# Shaping a minibinder against a Streptomyces CAP domain

A histidine on a loop of the target, a CAP domain-containing protein from Streptomyces, offered a binder both a flat ring to lie against and nitrogens for hydrogen bonding. Around it lay small polar residues, a second histidine and several charged side chains.

Target sequence: MQQSSPDEILALINAEREKAGCEPLTVDPRLAAAAQAHADDMAANGLTAHTGSDGSSDLARMEKAGYSPAGPSSENVSGPGHQSSKSHVDGWMASTRGHRAAILNCTYKQTGIGTNGEYAVELFAVQSR

Starting minibinder, 83 residues: QLNYNFTEKDVLRLTEDLAGIKNPKMRAKLIKKSGKKAGEVFQKLFSLPTEDEQYDYLAGIAKEDPKLFKGVADSYRSFIASQ

Predicted complex (target, then binder):
Amino acid sequence: MQQSSPDEILALINAEREKAGCEPLTVDPRLAAAAQAHADDMAANGLTAHTGSDGSSDLARMEKAGYSPAGPSSENVSGPGHQSSKSHVDGWMASTRGHRAAILNCTYKQTGIGTNGEYAVELFAVQSR
Amino acid sequence: QLNYNFTEKDVLRLTEDLAGIKNPKMRAKLIKKSGKKAGEVFQKLFSLPTEDEQYDYLAGIAKEDPKLFKGVADSYRSFIASQ
């Protein structure tokens, strides 16, 4: 299987959003940096979690990257057992507890995605202050 | 939103974080390092076969015993920071 990439995940996520009648998400480089840093942290520690190894939340990581969400924000994480962009997205779309809801929430406008091996992170937000 | 002190998002995030601990040795370490009540919660949670069941279990605690839910969340965060 091919390794995951942020560009492929974005394309797959935006295809799912189009089916639901949402506008496509656009990448914010600060969100991308925060998502990539967390993917790297998860890979380095072998732990799939929203909580960073330093105890940080997704919001704290976004703020550290210079992104201060002006409205709702969310994070999807994925880990071992997913070796392709499609596998990550399919796993999130199969969820009934919030991963799918985050992807299909039409109020989000901006995203950032990071991947490292079998780990992936997607951040969702409306806009930065 | 879940009742009172904790939201549906709070429960979901803790559920996802705990489900992300796949390593049995790591699970055992979390249980051992926790206080008695939080350890029992982790042990029960890890015995549940699906993330939906794990969510429902934690959501019930958040609704009916929010002090315990906070203790469970704090135990998890302390454990992660110590790794």

Helix 1 of the binder approached this histidine, target H50, with R13, E16 and D17. Helix 4 lay beside target R97, and helix 5 reached target T51. Each trial was made from, and compared with, the best design so far, called the baseline. All structures and outcomes here were predicted by computation, not measured.

## Trial 1: A81R

A81R was predicted to improve binding. The alanine, in binder helix 5, had only grazed target S53. The longer arginine lay against target D54 and G55 and hydrogen-bonded to the D54 backbone, so its reach probably extended the interface. Elsewhere, binder R13 gained a hydrogen bond to target H50, and binder D52 settled against target R97. The mutation was carried forward.

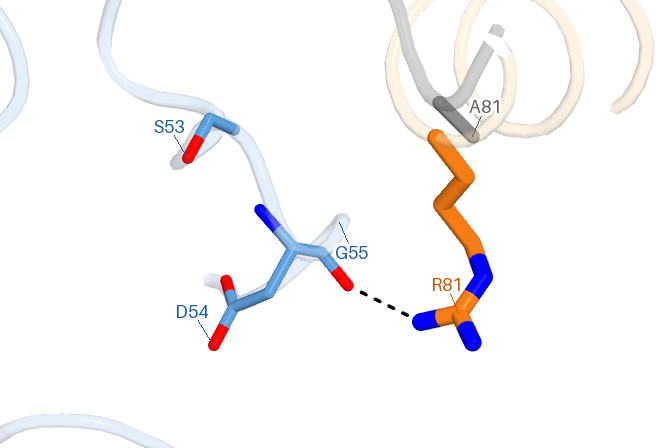
A81R beside target S53, D54 and G55, with the old side chain in gray, the new one in orange and target residues in blue. Only one of the repeated predictions is pictured each time, with dashes for its possible hydrogen bonds; the text counts only contacts that most of the models share.

## Trial 2: D17V

Computed binding went down sharply with D17V. In binder helix 1, D17 had rested against target A49 and H50, hydrogen-bonding to the backbone of H50 and T51 and to the T51 side chain. A valine side chain can form no hydrogen bonds, which may explain why the variant could not be placed reliably on the target. D17 stayed.

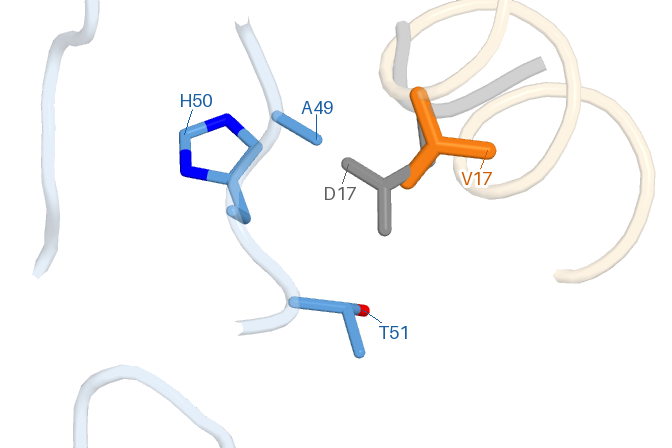
D17V with target A49, H50 and T51.

## Trial 3: E16R+D17E+Y55H

The combination E16R+D17E+Y55H ranked far worse and was dropped. In the baseline, binder E16 hydrogen-bonded to target H50 and H99, binder D17 held the target's H50 loop, and binder Y55 leaned on target R97. Reversing one charge and lengthening its neighbor plausibly disrupted helix 1's fit, but no dependable complex emerged, and no single mutation could be blamed.

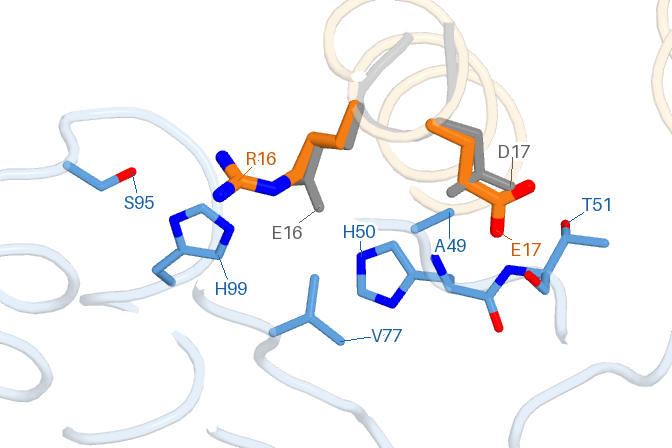
E16R and D17E, overlaid on the baseline's pose, near target H50, T51 and H99.

## Trial 4: E16D

E16D was expected to hurt binding. Aspartate kept the charge and the hydrogen bonds to target H50 and H99, but no longer packed against H99. Binder R13 also lost its hydrogen bond to target H50, and binder D52 its packing with target R97. Glutamate's extra methylene seemed to provide a more comfortable reach, and E16 was retained.

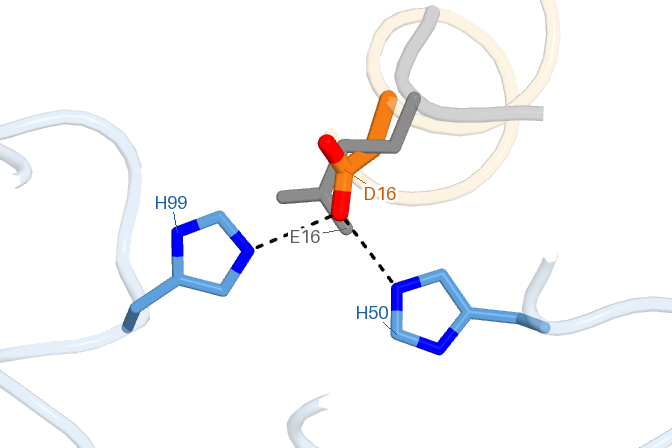
E16D with target H50 and H99.

## Trial 5: D52E

D52E was predicted to be harmless, ranking about level with the baseline. The aspartate in binder helix 4 had packed against target R97 and formed a salt bridge with it, whereas glutamate hardly met it. That ion pair apparently contributed little, as is common where water competes for charged groups. The baseline was unchanged.

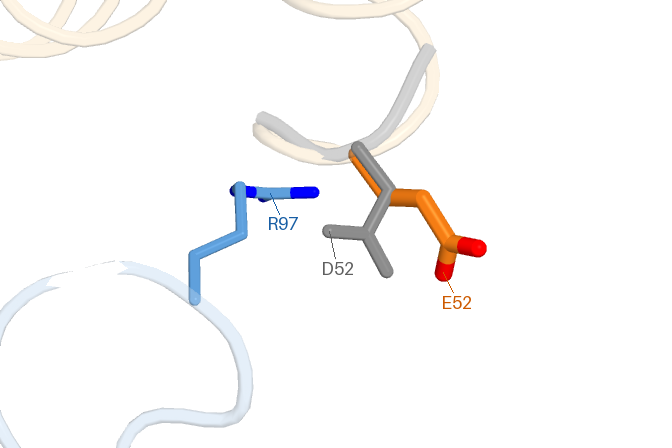
D52E next to target R97.

## Trial 6: D17S

D17S was predicted to impair binding severely, and it was not kept. The variant had no trustworthy position on the target. Serine can hydrogen-bond, but it is shorter than aspartate and uncharged, so it probably could not engage the backbone of target H50 and T51 and the T51 hydroxyl together. Polarity alone appeared insufficient.

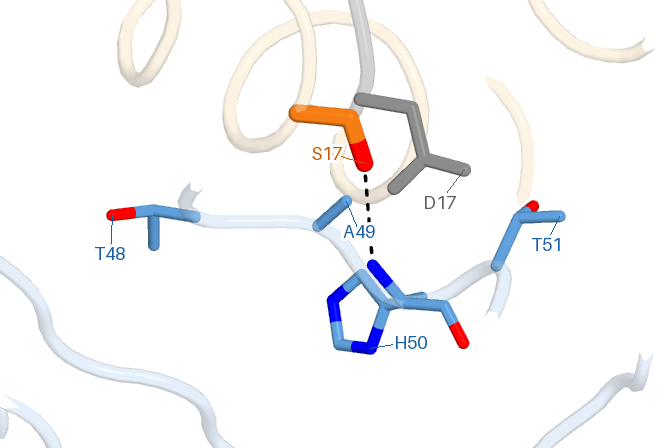
D17S beside target T48, A49, H50 and T51.

## Trial 7: E16L

With E16L, the design ranked far worse. Leucine has roughly glutamate's bulk but none of its ability to hydrogen-bond to target H50 and H99. A branched hydrocarbon may have left their ring nitrogens without partners, although the modelled complex was too uncertain to show this. The baseline kept E16.

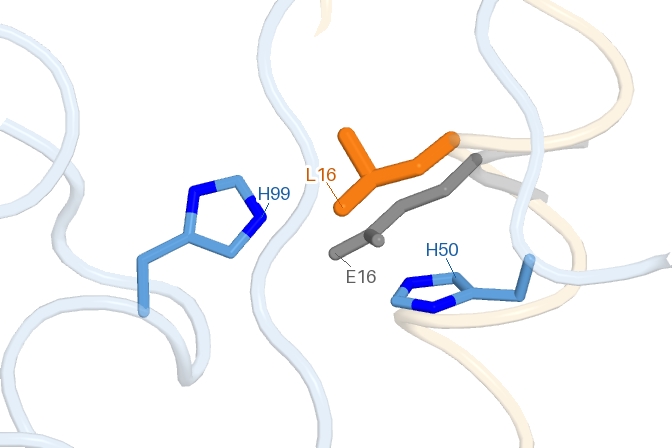
E16L near target H50 and H99.

## Trial 8: E16A

E16A was predicted to be harmful and was set aside. Alanine only brushed target T48 and H50, and losing the hydrogen bonds to the target histidines was the likely cost. The penalty was milder than with leucine, perhaps because a small side chain leaves room for water to reach the rings.

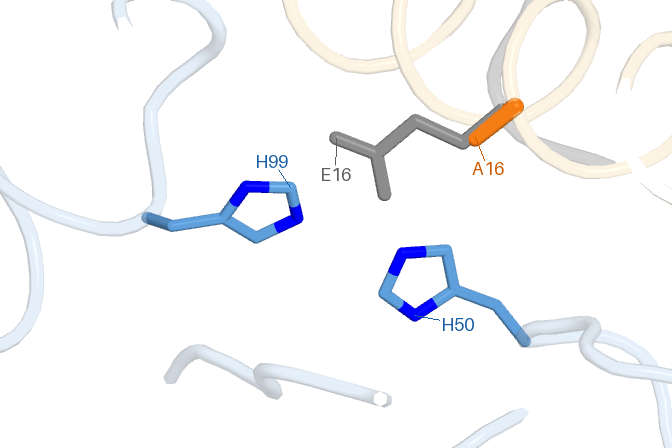
E16A with target H50 and H99.

## Trial 9: D17W+Y76H+I80F

Computed binding fell steeply for D17W+Y76H+I80F, so none of these mutations was adopted. In binder helix 5, Y76 had rested on target T51 and I80 on target S53. The variant settled into no convincing arrangement. Replacing binder D17 with a bulky indole was a reasonable suspect given trials 2 and 6, but the helix 5 mutations could also have contributed.

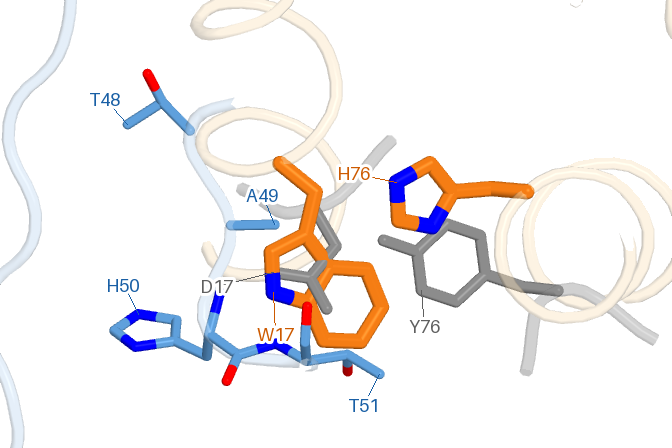
D17W and Y76H beside target T48, A49, H50 and T51.

## Trial 10: D17A

D17A was expected to hurt binding greatly. Once more, the binder's placement was unresolved. Alanine is too small to make crowding a likely cause, so the result pointed to the missing carboxylate and its hydrogen bonds to target H50 and T51. Backbone NH groups in a loop are natural partners for such a group. D17 remained.

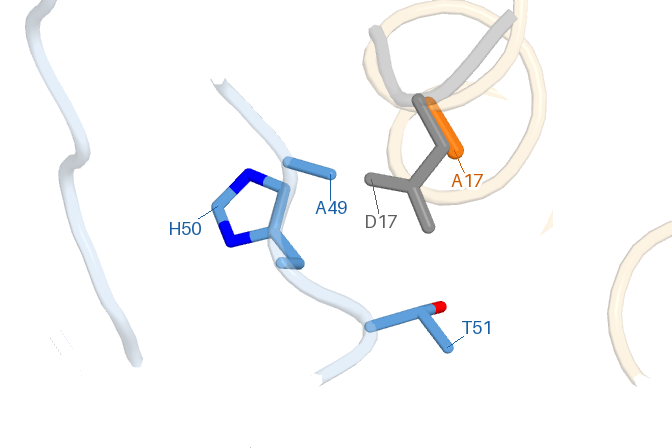
D17A, overlaid on the baseline's pose, with target A49, H50 and T51.

## Trial 11: R13L+D17Q+D52E

R13L+D17Q+D52E ranked far worse and was discarded. No reliable complex was obtained. Leucine could not reproduce binder R13's salt bridge to target D58 or hydrogen bond to target H50, and glutamine made binder position 17 longer and neutral. Since D52E alone had been harmless, suspicion fell on the other mutations, without separating them.

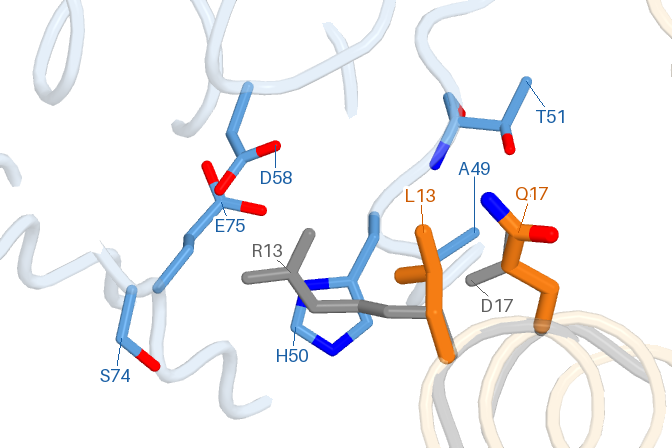
D17Q and R13L, overlaid on the baseline's pose, near target H50, T51, D58 and E75.

## Trial 12: L12E

Computed binding hardly moved with L12E. The leucine in binder helix 1 had packed against target R97. Glutamate made only glancing contact and formed no salt bridge despite its opposite charge, while binder D52 lost its packing with the same arginine. Those packing contacts seemed dispensable, but with nothing gained, L12 stayed.

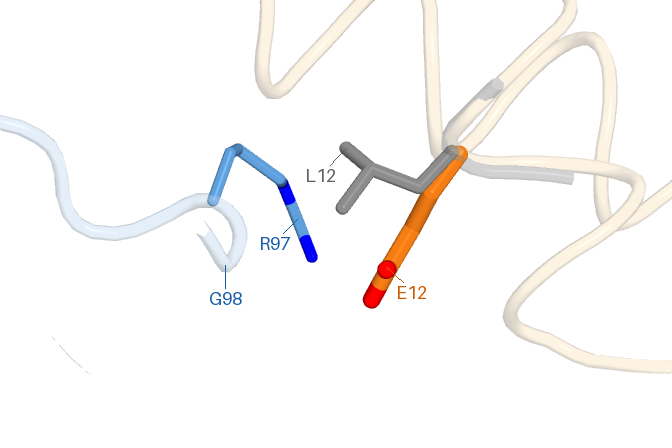
L12E beside target R97 and G98.

## Trial 13: E51L

E51L was predicted to impair binding. The glutamate in binder helix 4 had scarcely touched target R97, whereas leucine packed against it, so the contacts did not explain the decline. Possibly the acid supplied a longer-range attraction to the arginine that a hydrocarbon could not replace. E51 was retained.

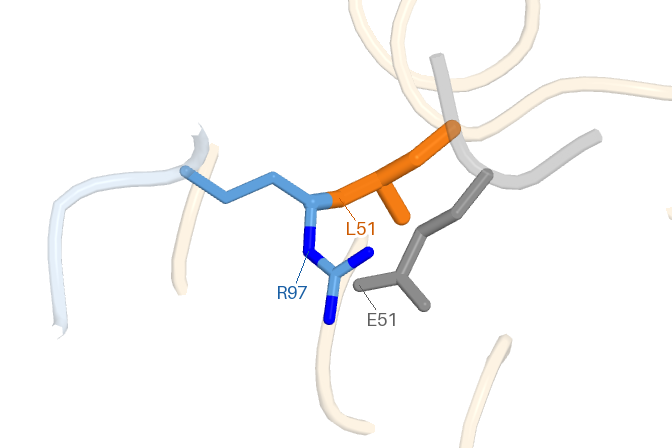
E51L next to target R97.

## Trial 14: E51Q+Y76S+R81N

Together, E51Q+Y76S+R81N were predicted to be harmful, and the baseline stood. Binder Q51 and S76 made no lasting target contact. Binder N81 still lay against target D54 and G55 but lacked arginine's backbone hydrogen bond.

Other contacts shifted too: binder I80 moved from target S53 to T51, binder Q83 met target L47, and binder D17 lost its packing with target H50. Shorter side chains may have reseated helix 5, although the cost could not be assigned to one mutation.

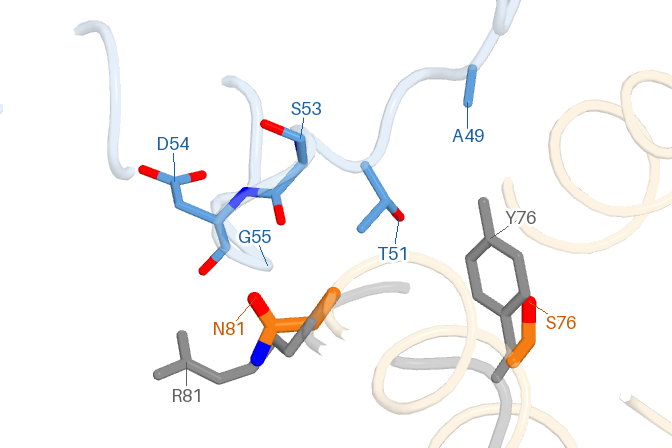
R81N and Y76S with target A49, T51, S53, D54 and G55.

## Trial 15: E16Y

Computed binding went down with E16Y. The aromatic ring packed against target H50, V77 and H99, but the hydrogen bonds to the histidines disappeared. Broader packing apparently could not repay that loss, though it may explain why tyrosine fared less badly than leucine. E16 stayed in place.

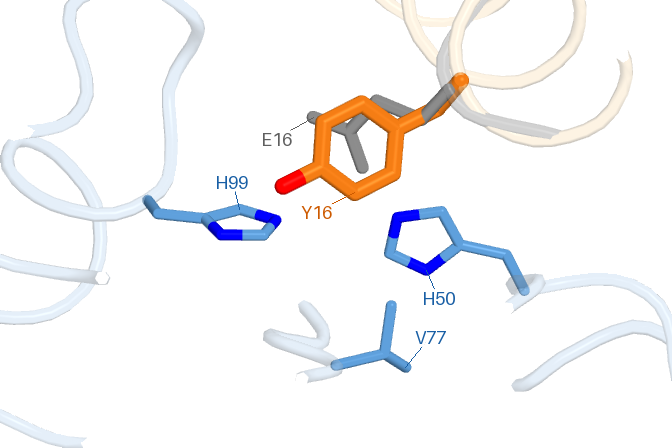
E16Y among target H50, V77 and H99.

## Trial 16: G20N

G20N was predicted to improve binding greatly and entered the baseline. The glycine, about a turn beyond D17 in binder helix 1, had only skimmed target L47 and T48. Asparagine packed against T48 and hydrogen-bonded to its backbone, plausibly extending the binder's hold along the loop.

Elsewhere, binder E51 gained packing and a salt bridge with target R97, while binder D52 and Y55 stopped packing there, and binder E16 stopped packing against target H99. Some of the benefit may have come from this rearrangement.

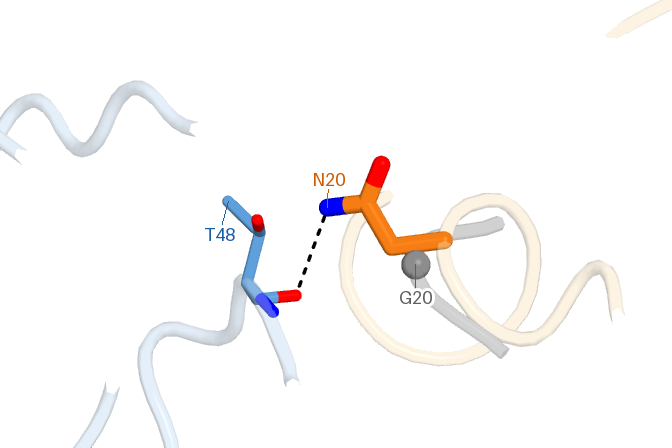
G20N beside target T48.

## Trial 17: L12F

L12F ranked worse than the new baseline and was not kept. Binder L12 now made only slight contact with target R97. Phenylalanine packed against that arginine, and binder R77 gained a hydrogen bond to the backbone of target G55, but the salt bridge between binder E51 and target R97 was lost. The ring may have displaced a more useful interaction than those it added.

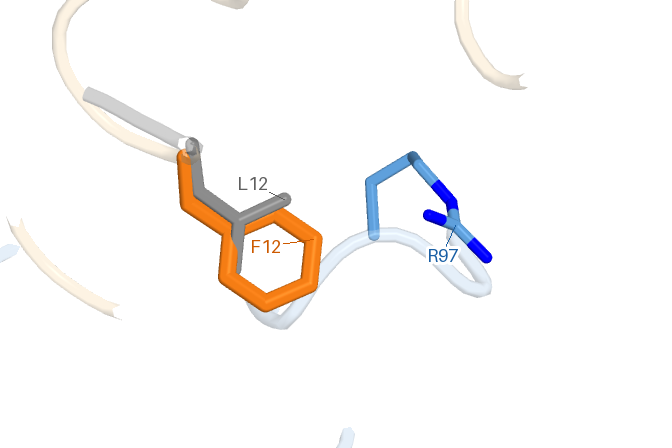
L12F next to target R97.

## Trial 18: R13Y+G35D+S75A

R13Y+G35D+S75A was expected to help binding, and all three mutations were carried forward. Binder Y13 gave up arginine's salt bridge to target D58 and hydrogen bond to target H50. It packed against both residues and hydrogen-bonded to D58 and the backbone of target E75, while binder K9 took over the salt bridge to D58.

Binder positions 35, in a loop, and 75, in helix 5, had no persistent target contact before or after. Tyrosine was therefore the most plausible contributor, but it was never tested alone.

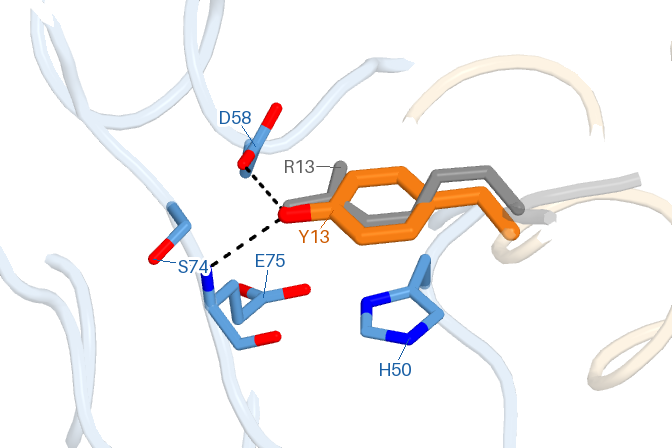
R13Y with target H50, D58, S74 and E75.

## The final design

The best design carried R13Y+G20N+G35D+S75A+A81R. It ranked far better than the start, and its interface was predicted with confidence.

Final sequence: QLNYNFTEKDVLYLTEDLANIKNPKMRAKLIKKSDKKAGEVFQKLFSLPTEDEQYDYLAGIAKEDPKLFKGVADAYRSFIRSQ

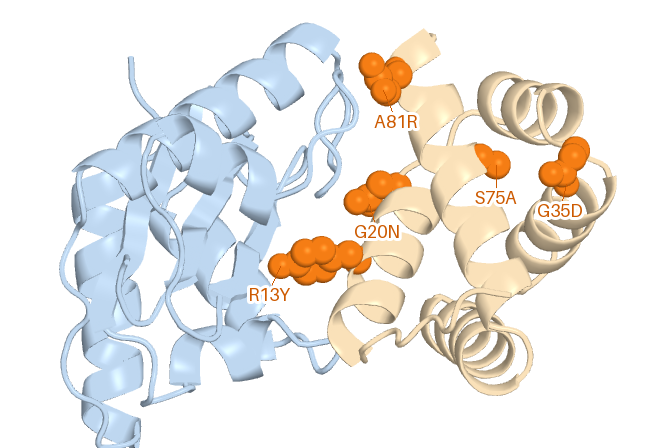
The final complex, with the target in pale blue, the binder in pale orange and side chains that differ from the start as orange spheres.

## What this target wants from a binder

The predictions favored a helix that matched the target's H50 loop with well-placed polar groups. On the binder, this meant aspartate at 17 for target H50 and T51, glutamate at 16 for target H50 and H99, and asparagine at 20 for the backbone of target T48. Every variant lacking D17 ranked far worse, and even aspartate fell short at 16.

Around that core, the predictions favored arginine at binder position 81, reaching the backbone of target D54. The best design also placed binder Y13 and K9 at target D58, and binder Y76 and I80 along the target loop, although their separate contributions were not established. Near target R97, glutamate was preferred at binder position 51, while binder positions 12 and 52 tolerated a change to glutamate.

The predictions argued against an aromatic ring at binder position 12 and, above all, against trading the binder's acids at 16, 17 and 51 for hydrophobic side chains, even where these added packing.